# Nanobody mutants against a Synechococcus nucleotidyltransferase domain-containing protein

Target sequence: MSQDIAYKKSNKITPWAVTEAKIAQVLERLLLDGSSAKIIIFGSAVRGELQFANDLDLMVIEKNISNRYQEIIRLRKLLSDVLIPIDLVVTTEESFSERSLIPGTIEYQAALQGRVLYEAS

Starting nanobody, the binder, numbered sequentially along its chain: EVQLVESGGGLVQAGGSLRLSCVASGINKKLDVMAWYRQPPGNERDWVATIMPDFILYADSVKGRFTVSRDNAKNTLYLQMNSLEPEDTATYYCWDVIKRIWGQGTLVTVSS

A model of the two together, with the target as the first chain:
């Protein structure tokens, strides 16, 4: 149960709710950064409940990653001033293509239920 | 080398409608991820909408009243503005998110 349950009971939209404006900010920052080959949102934000979602499930797919852990830290810093909780998953095109076919992986969920915000040509 | 030119602004009564256009010209004028922003007099630019090939996002303040569309054959982005309010008074800019290019802006004035 989220620690925000009591707050949501008294208010329809919280200050940290996922909104279309905040998704647009995330998209712009990632595109200015230029490392993303594909960007997917998934989870509750996709199910049409954006303003009531407590976090943004975000997958960033890059062509190459030398150190996945360091890339996650870098991207979190890049997005730190967008005031929403982001569940960030960072992967490569190769890993995504393989794992998106395997039921039970996060990549499978993103491919099946996600919405693609951007894909490089 | 891409240039963006907005047009269609003007003076309109509250409750009225306007359609803005943003025409891309020059080399590499193909539209990809595009946005509309507006700058009310004496204020900073505010985000209005972002359009992707299959997906559109709107600011809460304009959702239901404004519609973004594009005509890729004409390299033109549109903003249809309905049920205009005095708070919509601003200079409207188109923004190419990928190429990082602003248009010059078109002024919309909504009178009460």
């Amino acid at each position: 149960m989220s620690q925000d349950i009591a707050y949501k009971k008294s208010n329809k939209i919280t200050p940290w709710a996922v909104t279309e404006a905040k998704i647009a900010q995330v998209l712009e920052r990632l595109l200015l950064d230029g490392s993303s080959a594909k960007i997917i949102i998934f989870g509750s934000a996709v199910r049409g409940e954006l303003q009531f979602a407590n976090d943004l499930d975000l997958m960033v797919i890059e062509k190459n990653i030398s150190n996945r852990y360091q890339e996650i830290i870098r991207l979190r810093k890049l997005l730190s001033d967008v005031l929403i909780p982001i569940d960030l998953v960072v992967t490569t095109e190769e890993s995504f293509s393989e794992r998106s076919l395997i039921p039970g992986t996060i990549e499978y969920q993103a491919a099946l239920q996600g919405r693609v915000l951007y894909e490089a040509s | 080398e891409v240039q963006l030119v907005e047009s269609g602004g003007g003076l309109v009564q509250a409750g009225g409608s306007l359609r803005l256009s943003c025409v891309a010209s020059g080399i590499n004028k193909k539209l990809d991820v595009m946005a509309w922003y507006r700058q009310p007099p004496g204020n900073e630019r505010d985000w209005v909408a972002t359009i992707m090939p299959d997906f559109i996002l709107y600011a809460d303040s304009v959702k239901g009243r404004f519609t973004v569309s594009r005509d890729n054959a004409k390299n033109t982005l549109y903003l249809q503005m309905n049920s205009l309010e005095p708070e919509d008074t601003a200079t409207y800019y188109c923004w190419d998110v990928i190429k990082r290019i602003w248009g010059q802006g078109t002024l919309v004035t909504v009178s009460s």

All structures and binding effects here are computed predictions, not laboratory measurements.

## Trp95Leu

Binder Trp95, in CDR3, only grazes target Glu28. In this binder, Trp95Leu is predicted to reduce binding. The mutant has no reliable bound pose. So faint a contact hardly explains the loss, though the large ring may support the surrounding binder surface. The starting design remains the template, meaning the best design so far.

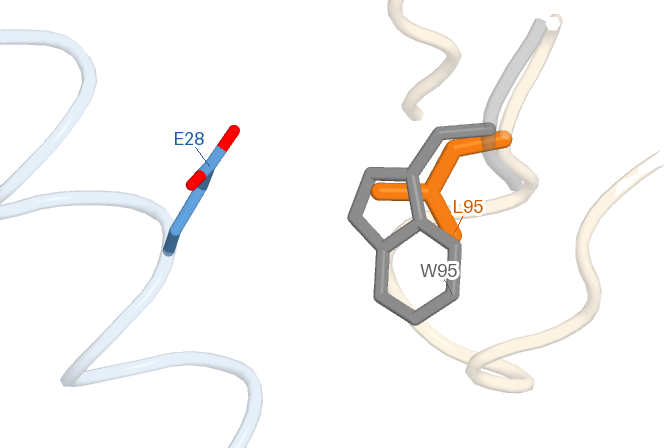
Trp95Leu near target Glu28, with the old side chain gray, the new one orange and target residues blue. These views use one predicted model apiece and draw its polar contacts as dashes; the text counts only contacts that most of the models share.

## Leu57Phe

Binder Leu57, in CDR2, lies against Glu20, Ile23 and Ala24 on a target helix. In the Leu57Phe variant, predicted recognition of the target is far poorer than in the template. No dependable complex emerges. Phenylalanine is also hydrophobic, so its wider, rigid ring is the likely problem.

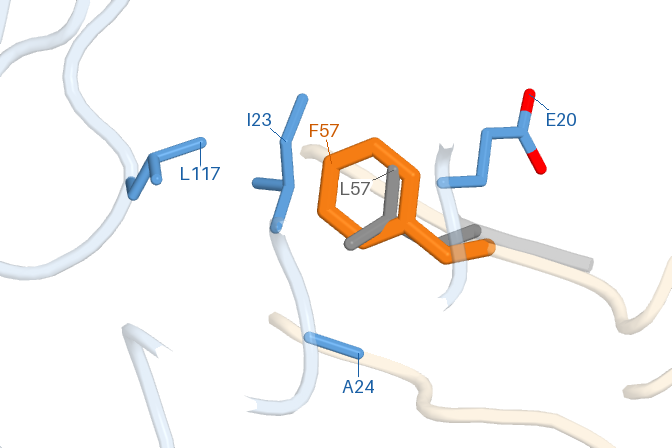
Leu57Phe with target Glu20, Ile23, Ala24 and Leu117.

## Met52Ala

Binder Met52, in CDR2, reaches target Leu27 and Leu117. For the Met52Ala variant, the computed strength of binding shrinks sharply. Its placement on the target is uncertain. Perhaps shortening the side chain leaves a gap that this template's surrounding residues cannot close.

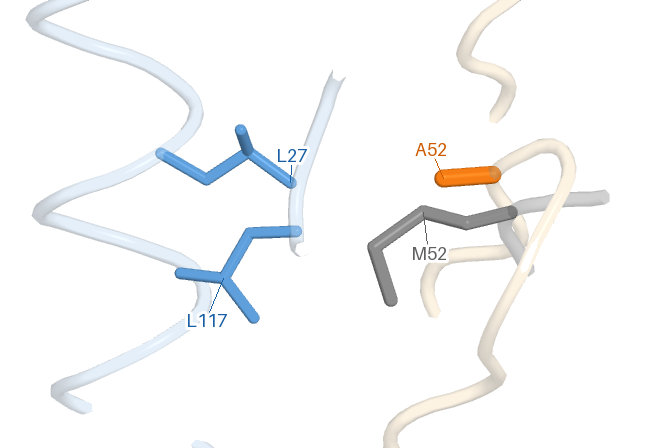
Met52Ala with target Leu27 and Leu117.

## Ala35Arg + Phe55Tyr + Leu57Val

Binder Ala35 brushes target Glu28, Phe55 rests on target Arg115 and Leu117, and Leu57 meets the helix at Glu20, Ile23 and Ala24. My guess from the model is that these mutations greatly weaken binding. No convincing pose is found. A bulky charge, an added hydroxyl and a shorter side chain arrive together, so none can be singled out.

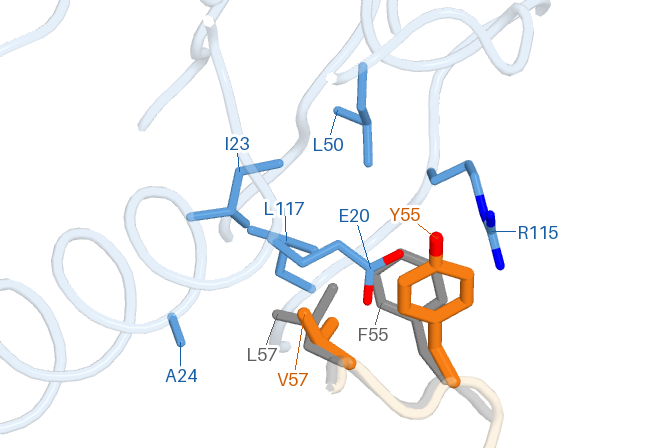
Phe55Tyr and Leu57Val overlaid on the template's pose, with target residues including Glu20, Ile23, Ala24, Arg115 and Leu117.

## Val33Asp + Leu57Ala + Ile98Val

Binder Val33 touches target Leu31, Leu57 covers target Glu20, Ile23 and Ala24, and Ile98 contacts target Leu31 and Tyr118. With these mutations applied, predicted binding is much reduced. The mutant cannot be placed reliably. A charge beside a target leucine could be costly, as could the lost hydrophobic bulk, but the effects are inseparable here.

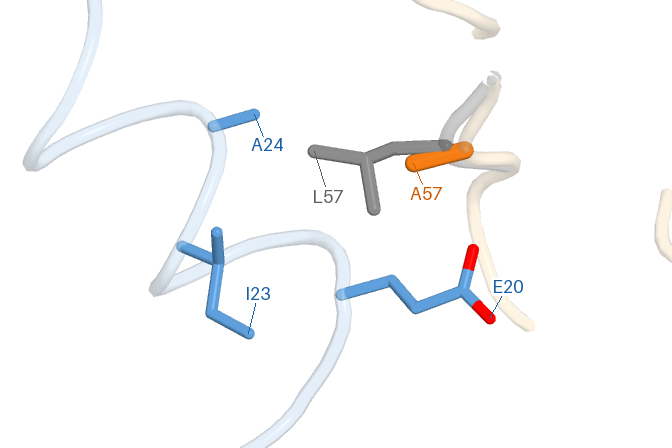
Leu57Ala overlaid on the template's pose, with target Glu20, Ile23 and Ala24.

## Ile98Gln

Binder Ile98, in CDR3, sits against target Leu31 and Tyr118. In this binder, Ile98Gln reduces modelled binding. Glutamine keeps both neighbours and adds a hydrogen bond to Tyr118. That bond apparently fails to pay for putting a polar amide on a hydrophobic patch.

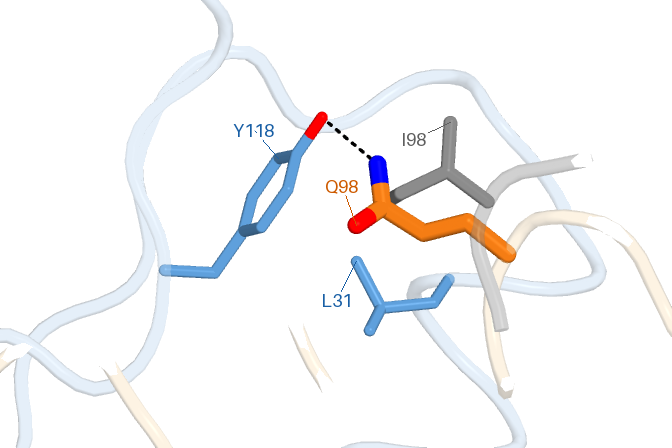
Ile98Gln with target Leu31 and Tyr118.

## Asp54Glu + Val97Pro + Ile98Val

Binder Asp54 skims target Arg115, Val97 leans on target Glu28 and Leu31, and Ile98 meets target Leu31 and Tyr118. In this variant, predicted recognition is about equal to that of the template, which is kept.

Glu54 grazes target Arg115 and Val116, Pro97 keeps only Leu31, and Val98 retains both its partners. Preserving nonpolar contact with target Leu31 may be enough, though opposing effects could also cancel.

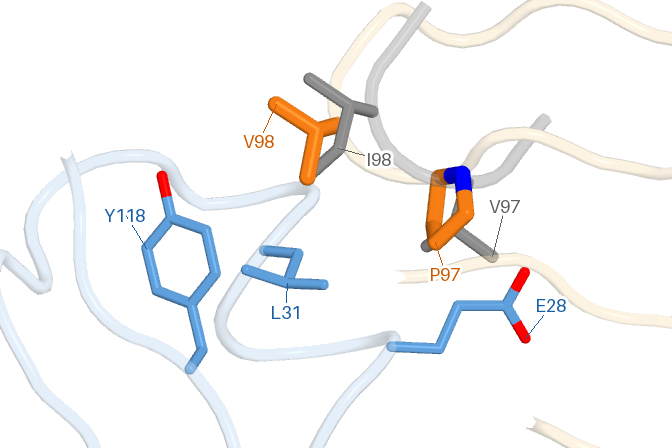
Val97Pro and Ile98Val with target Glu28, Leu31 and Tyr118.

## Ile56Phe + Leu57Lys + Trp95Ile

Binder Ile56 and Trp95 lightly touch target Glu20 and Glu28 respectively, while Leu57 sits on target Glu20, Ile23 and Ala24. For this variant, the expected strength of binding shrinks steeply. There is no trustworthy pose. Positions 57 and 95 have each suffered from a single substitution already, so either could contribute.

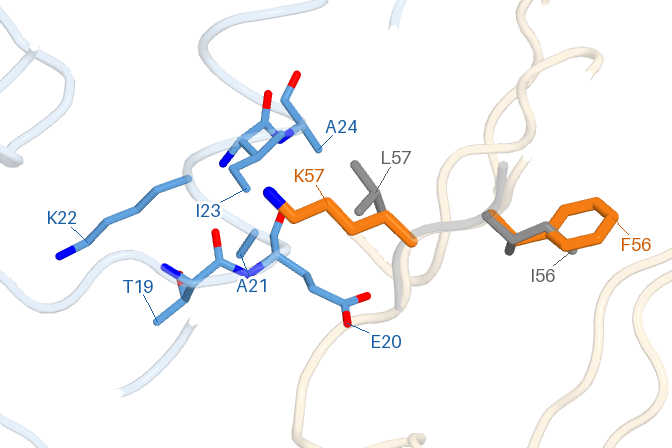
Ile56Phe and Leu57Lys overlaid on the template's pose, with target Thr19 through Ala24.

## Val33Pro

Binder Val33, in CDR1, contacts target Leu31. My guess from the prediction is that Val33Pro weakens binding severely. The complex is left undefined. Proline restricts the backbone and removes its amide hydrogen, which may distort a spot that needs valine's shape.

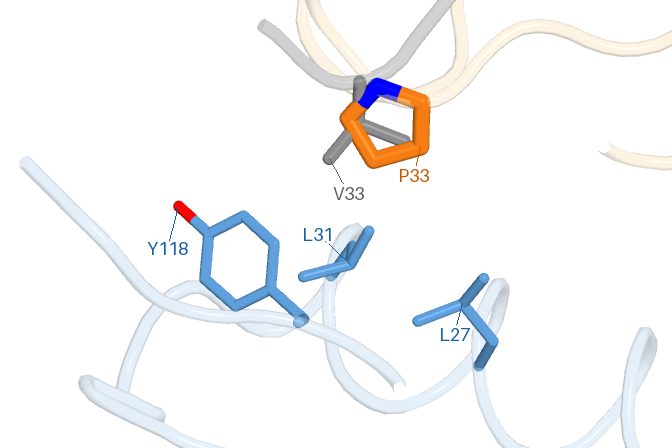
Val33Pro with target Leu27, Leu31 and Tyr118.

## Ile98Ser

Binder Ile98 spans target Leu31 and Tyr118. With Ile98Ser applied, binding is predicted to be reduced. Serine makes no lasting contact with the target and is probably too short and polar. Together with the glutamine result, this suggests that the position needs a nonpolar side chain.

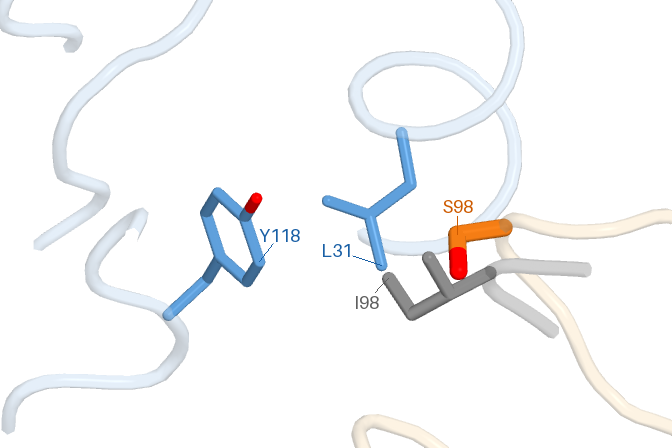
Ile98Ser with target Leu31 and Tyr118.

## Asp54Glu

Binder Asp54, in CDR2, makes only glancing contact with target Arg115. In this binder, Asp54Glu does not appreciably alter predicted binding, and the template stays. Glu54 has no persistent partner. Lengthening an acid that is hardly engaged seems to matter little.

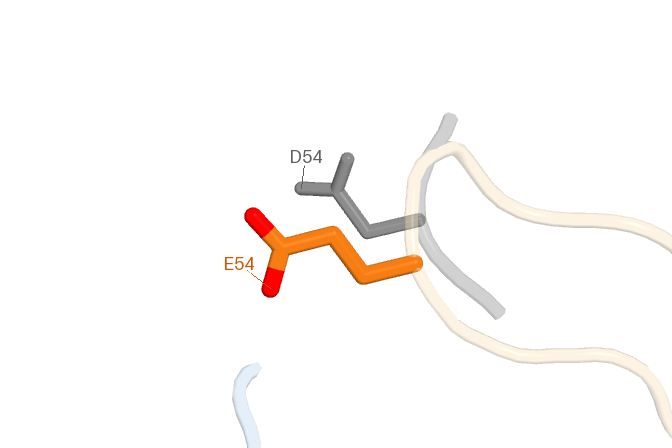
Asp54Glu, with no target residue close enough to draw.

## Phe55Leu

Binder Phe55, in CDR2, lies on the target strand at Arg115 and Leu117. In the Phe55Leu variant, predicted recognition is improved over the template. Leu55 gives up Arg115 but keeps Leu117, and binder Pro53 now settles against target Val116, Leu117 and Tyr118. The smaller hydrophobic side chain probably lets the loop approach the strand more closely. This mutant becomes the template.

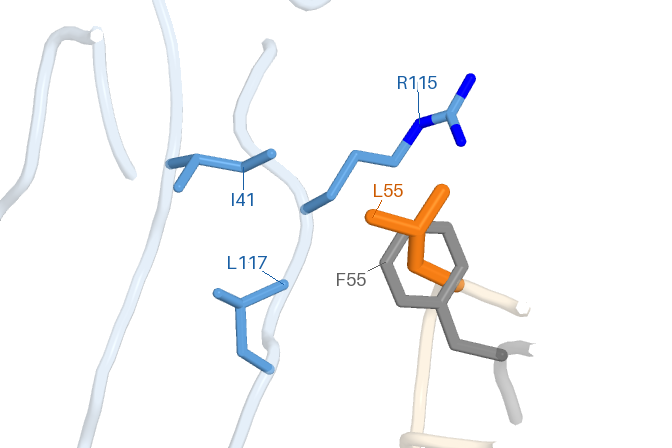
Phe55Leu with target Ile41, Arg115 and Leu117.

## Ile56Leu

Binder Ile56 just reaches target Glu20. For the Ile56Leu variant, the modelled strength of binding shrinks. Leucine makes the same marginal contact, so the interface does not explain the loss. Isoleucine's branching near the backbone may help to shape CDR2.

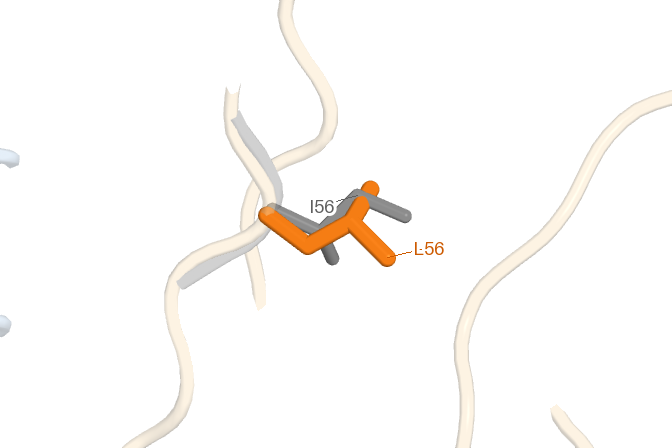
Ile56Leu, with no target residue near enough to show.

## Met52Ala on the Phe55Leu template

Binder Met52 contacts target Leu27 and Leu117, and now has Leu55 nearby. My guess from the model is that Met52Ala greatly strengthens binding here. Ala52 releases Leu27 and keeps Leu117.

The same mutation fared very badly alongside Phe55, so its predicted effect depends on position 55. Plausibly, both side chains must be smaller for CDR2 to seat fully against the strand. The double mutant becomes the template.

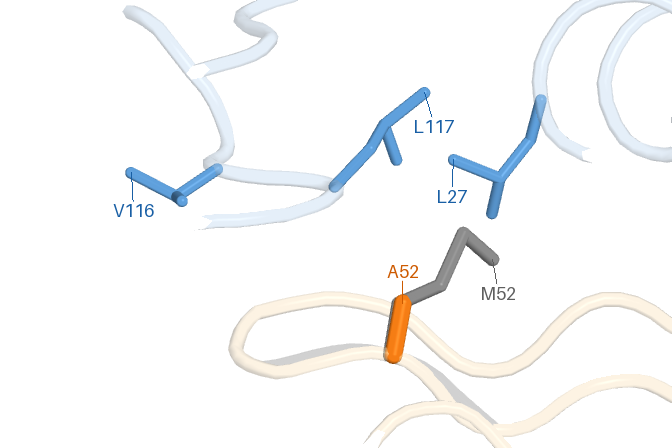
Met52Ala with target Leu27, Val116 and Leu117.

## Val33Leu

Binder Val33 rests against target Leu31. With Val33Leu applied, computed binding is drastically reduced. No credible pose remains. Leucine is nonpolar but longer and differently branched, so this result, like the proline one, points to a strict requirement for shape.

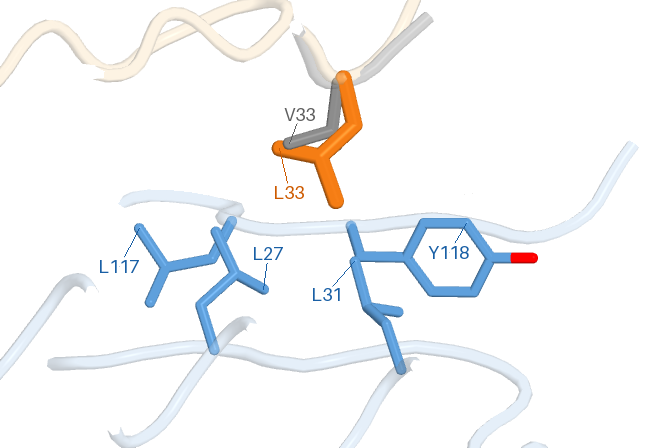
Val33Leu overlaid on the template's pose, with target Leu27, Leu31, Leu117 and Tyr118.

## Leu57Lys

Binder Leu57 covers target Glu20, Ile23 and Ala24. In this binder, Leu57Lys is predicted to reduce binding sharply. The mutant finds no settled position on the target. Although Glu20 offers an opposite charge, lysine probably fits the nonpolar surface of Ile23 and Ala24 poorly.

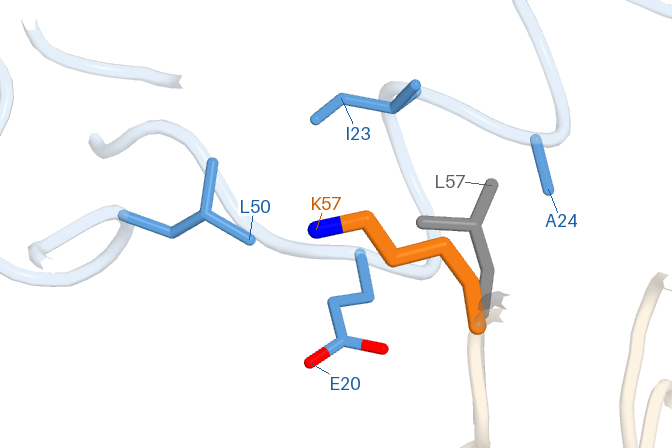
Leu57Lys overlaid on the template's pose, with target Glu20, Ile23, Ala24 and Leu50.

## Lys30Asn + Asp32Ile + Asp54Gln

Binder Lys30 has no regular target partner, and Asp32 brushes target Tyr118 and Glu119. In this template, Asp54 lies against target Arg115 and Val116 and hydrogen bonds to the Val116 backbone, including through its own backbone. In this variant, predicted recognition is improved over the template.

Asn30 remains free, while Ile32 nestles against target Tyr118. Gln54 keeps the earlier interactions and adds a hydrogen bond from its backbone to target Arg115. Binder Val33 gains target Leu27, and Pro53 loses target Val116. Better nonpolar packing, less acidic charge near target Glu119 or the new bond could each help, but none is isolated. All three mutations enter the template.

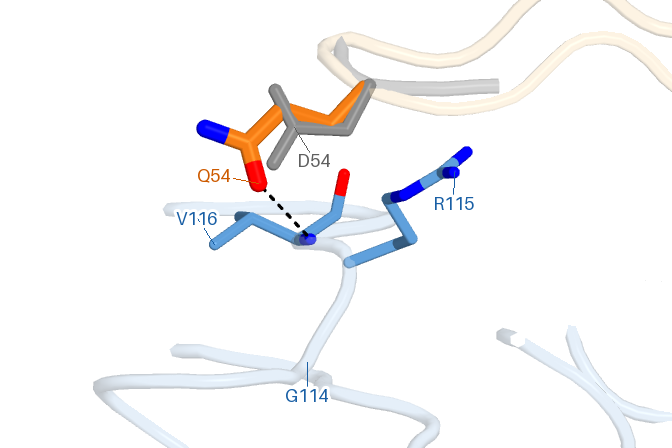
Asp54Gln with target Gly114, Arg115 and Val116.

## Ala52Tyr

Binder Ala52 touches target Leu117. For the Ala52Tyr variant, the predicted strength of binding shrinks greatly. No reliable complex is obtained. A large aromatic ring probably crowds the space between the target's helix and strand, undoing the close fit of CDR2.

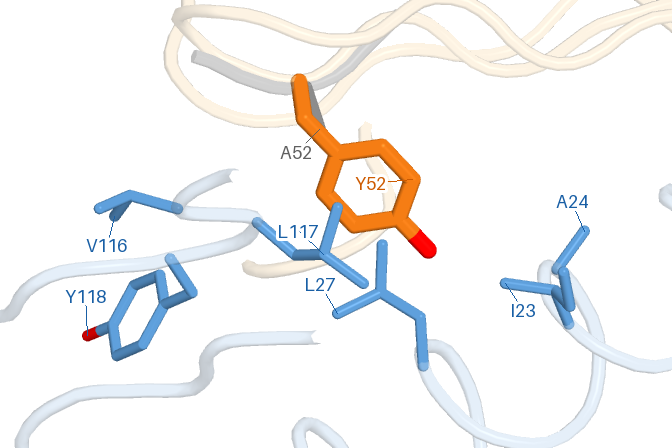
Ala52Tyr overlaid on the template's pose, with target residues including Leu27, Val116, Leu117 and Tyr118.

## The final design and what the target favors

The best design carries Lys30Asn + Asp32Ile + Met52Ala + Asp54Gln + Phe55Leu. It has a confidently modelled interface and is predicted to bind far better than the starting nanobody.

Final sequence: EVQLVESGGGLVQAGGSLRLSCVASGINKNLIVMAWYRQPPGNERDWVATIAPQLILYADSVKGRFTVSRDNAKNTLYLQMNSLEPEDTATYYCWDVIKRIWGQGTLVTVSS

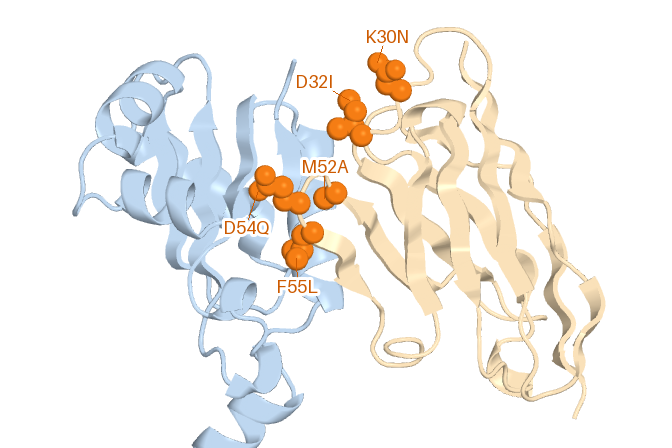
The final complex, with the target pale blue, the binder pale orange and side chains that differ from the start as orange spheres.

Along the target helix, the predictions favor closely fitted nonpolar side chains. Binder Leu57 covers target Glu20, Ile23 and Ala24, and Val33 meets target Leu27 and Leu31. Binder Val97 and Ile98 also contact target Leu31. Position 98 is best kept hydrophobic, with valine tolerated in one combination.

Along the target strand, they favor a compact CDR2. Binder Ala52 helps only when paired with Leu55, which touches target Ile41 and Leu117. Binder Pro53 and Ile32 lie against target Tyr118, and Gln54 hydrogen bonds with target Arg115 and Val116, largely through backbone atoms.

The helix's acidic residues have polar partners in the model. Target Glu20 forms a salt bridge with binder Lys63 and a hydrogen bond with the Tyr58 backbone, while target Glu28 forms a salt bridge with binder Arg100 and a hydrogen bond with Trp95. Binder Trp47 covers target Glu20, Ala21 and Ala24. Of these binder residues, only Trp95 was varied.

The predictions argue against tyrosine at binder position 52, phenylalanine or lysine at 57, proline or leucine at 33, polar residues at 98, and leucine at 56 or 95. Above all, they favor choosing positions 52 and 55 together.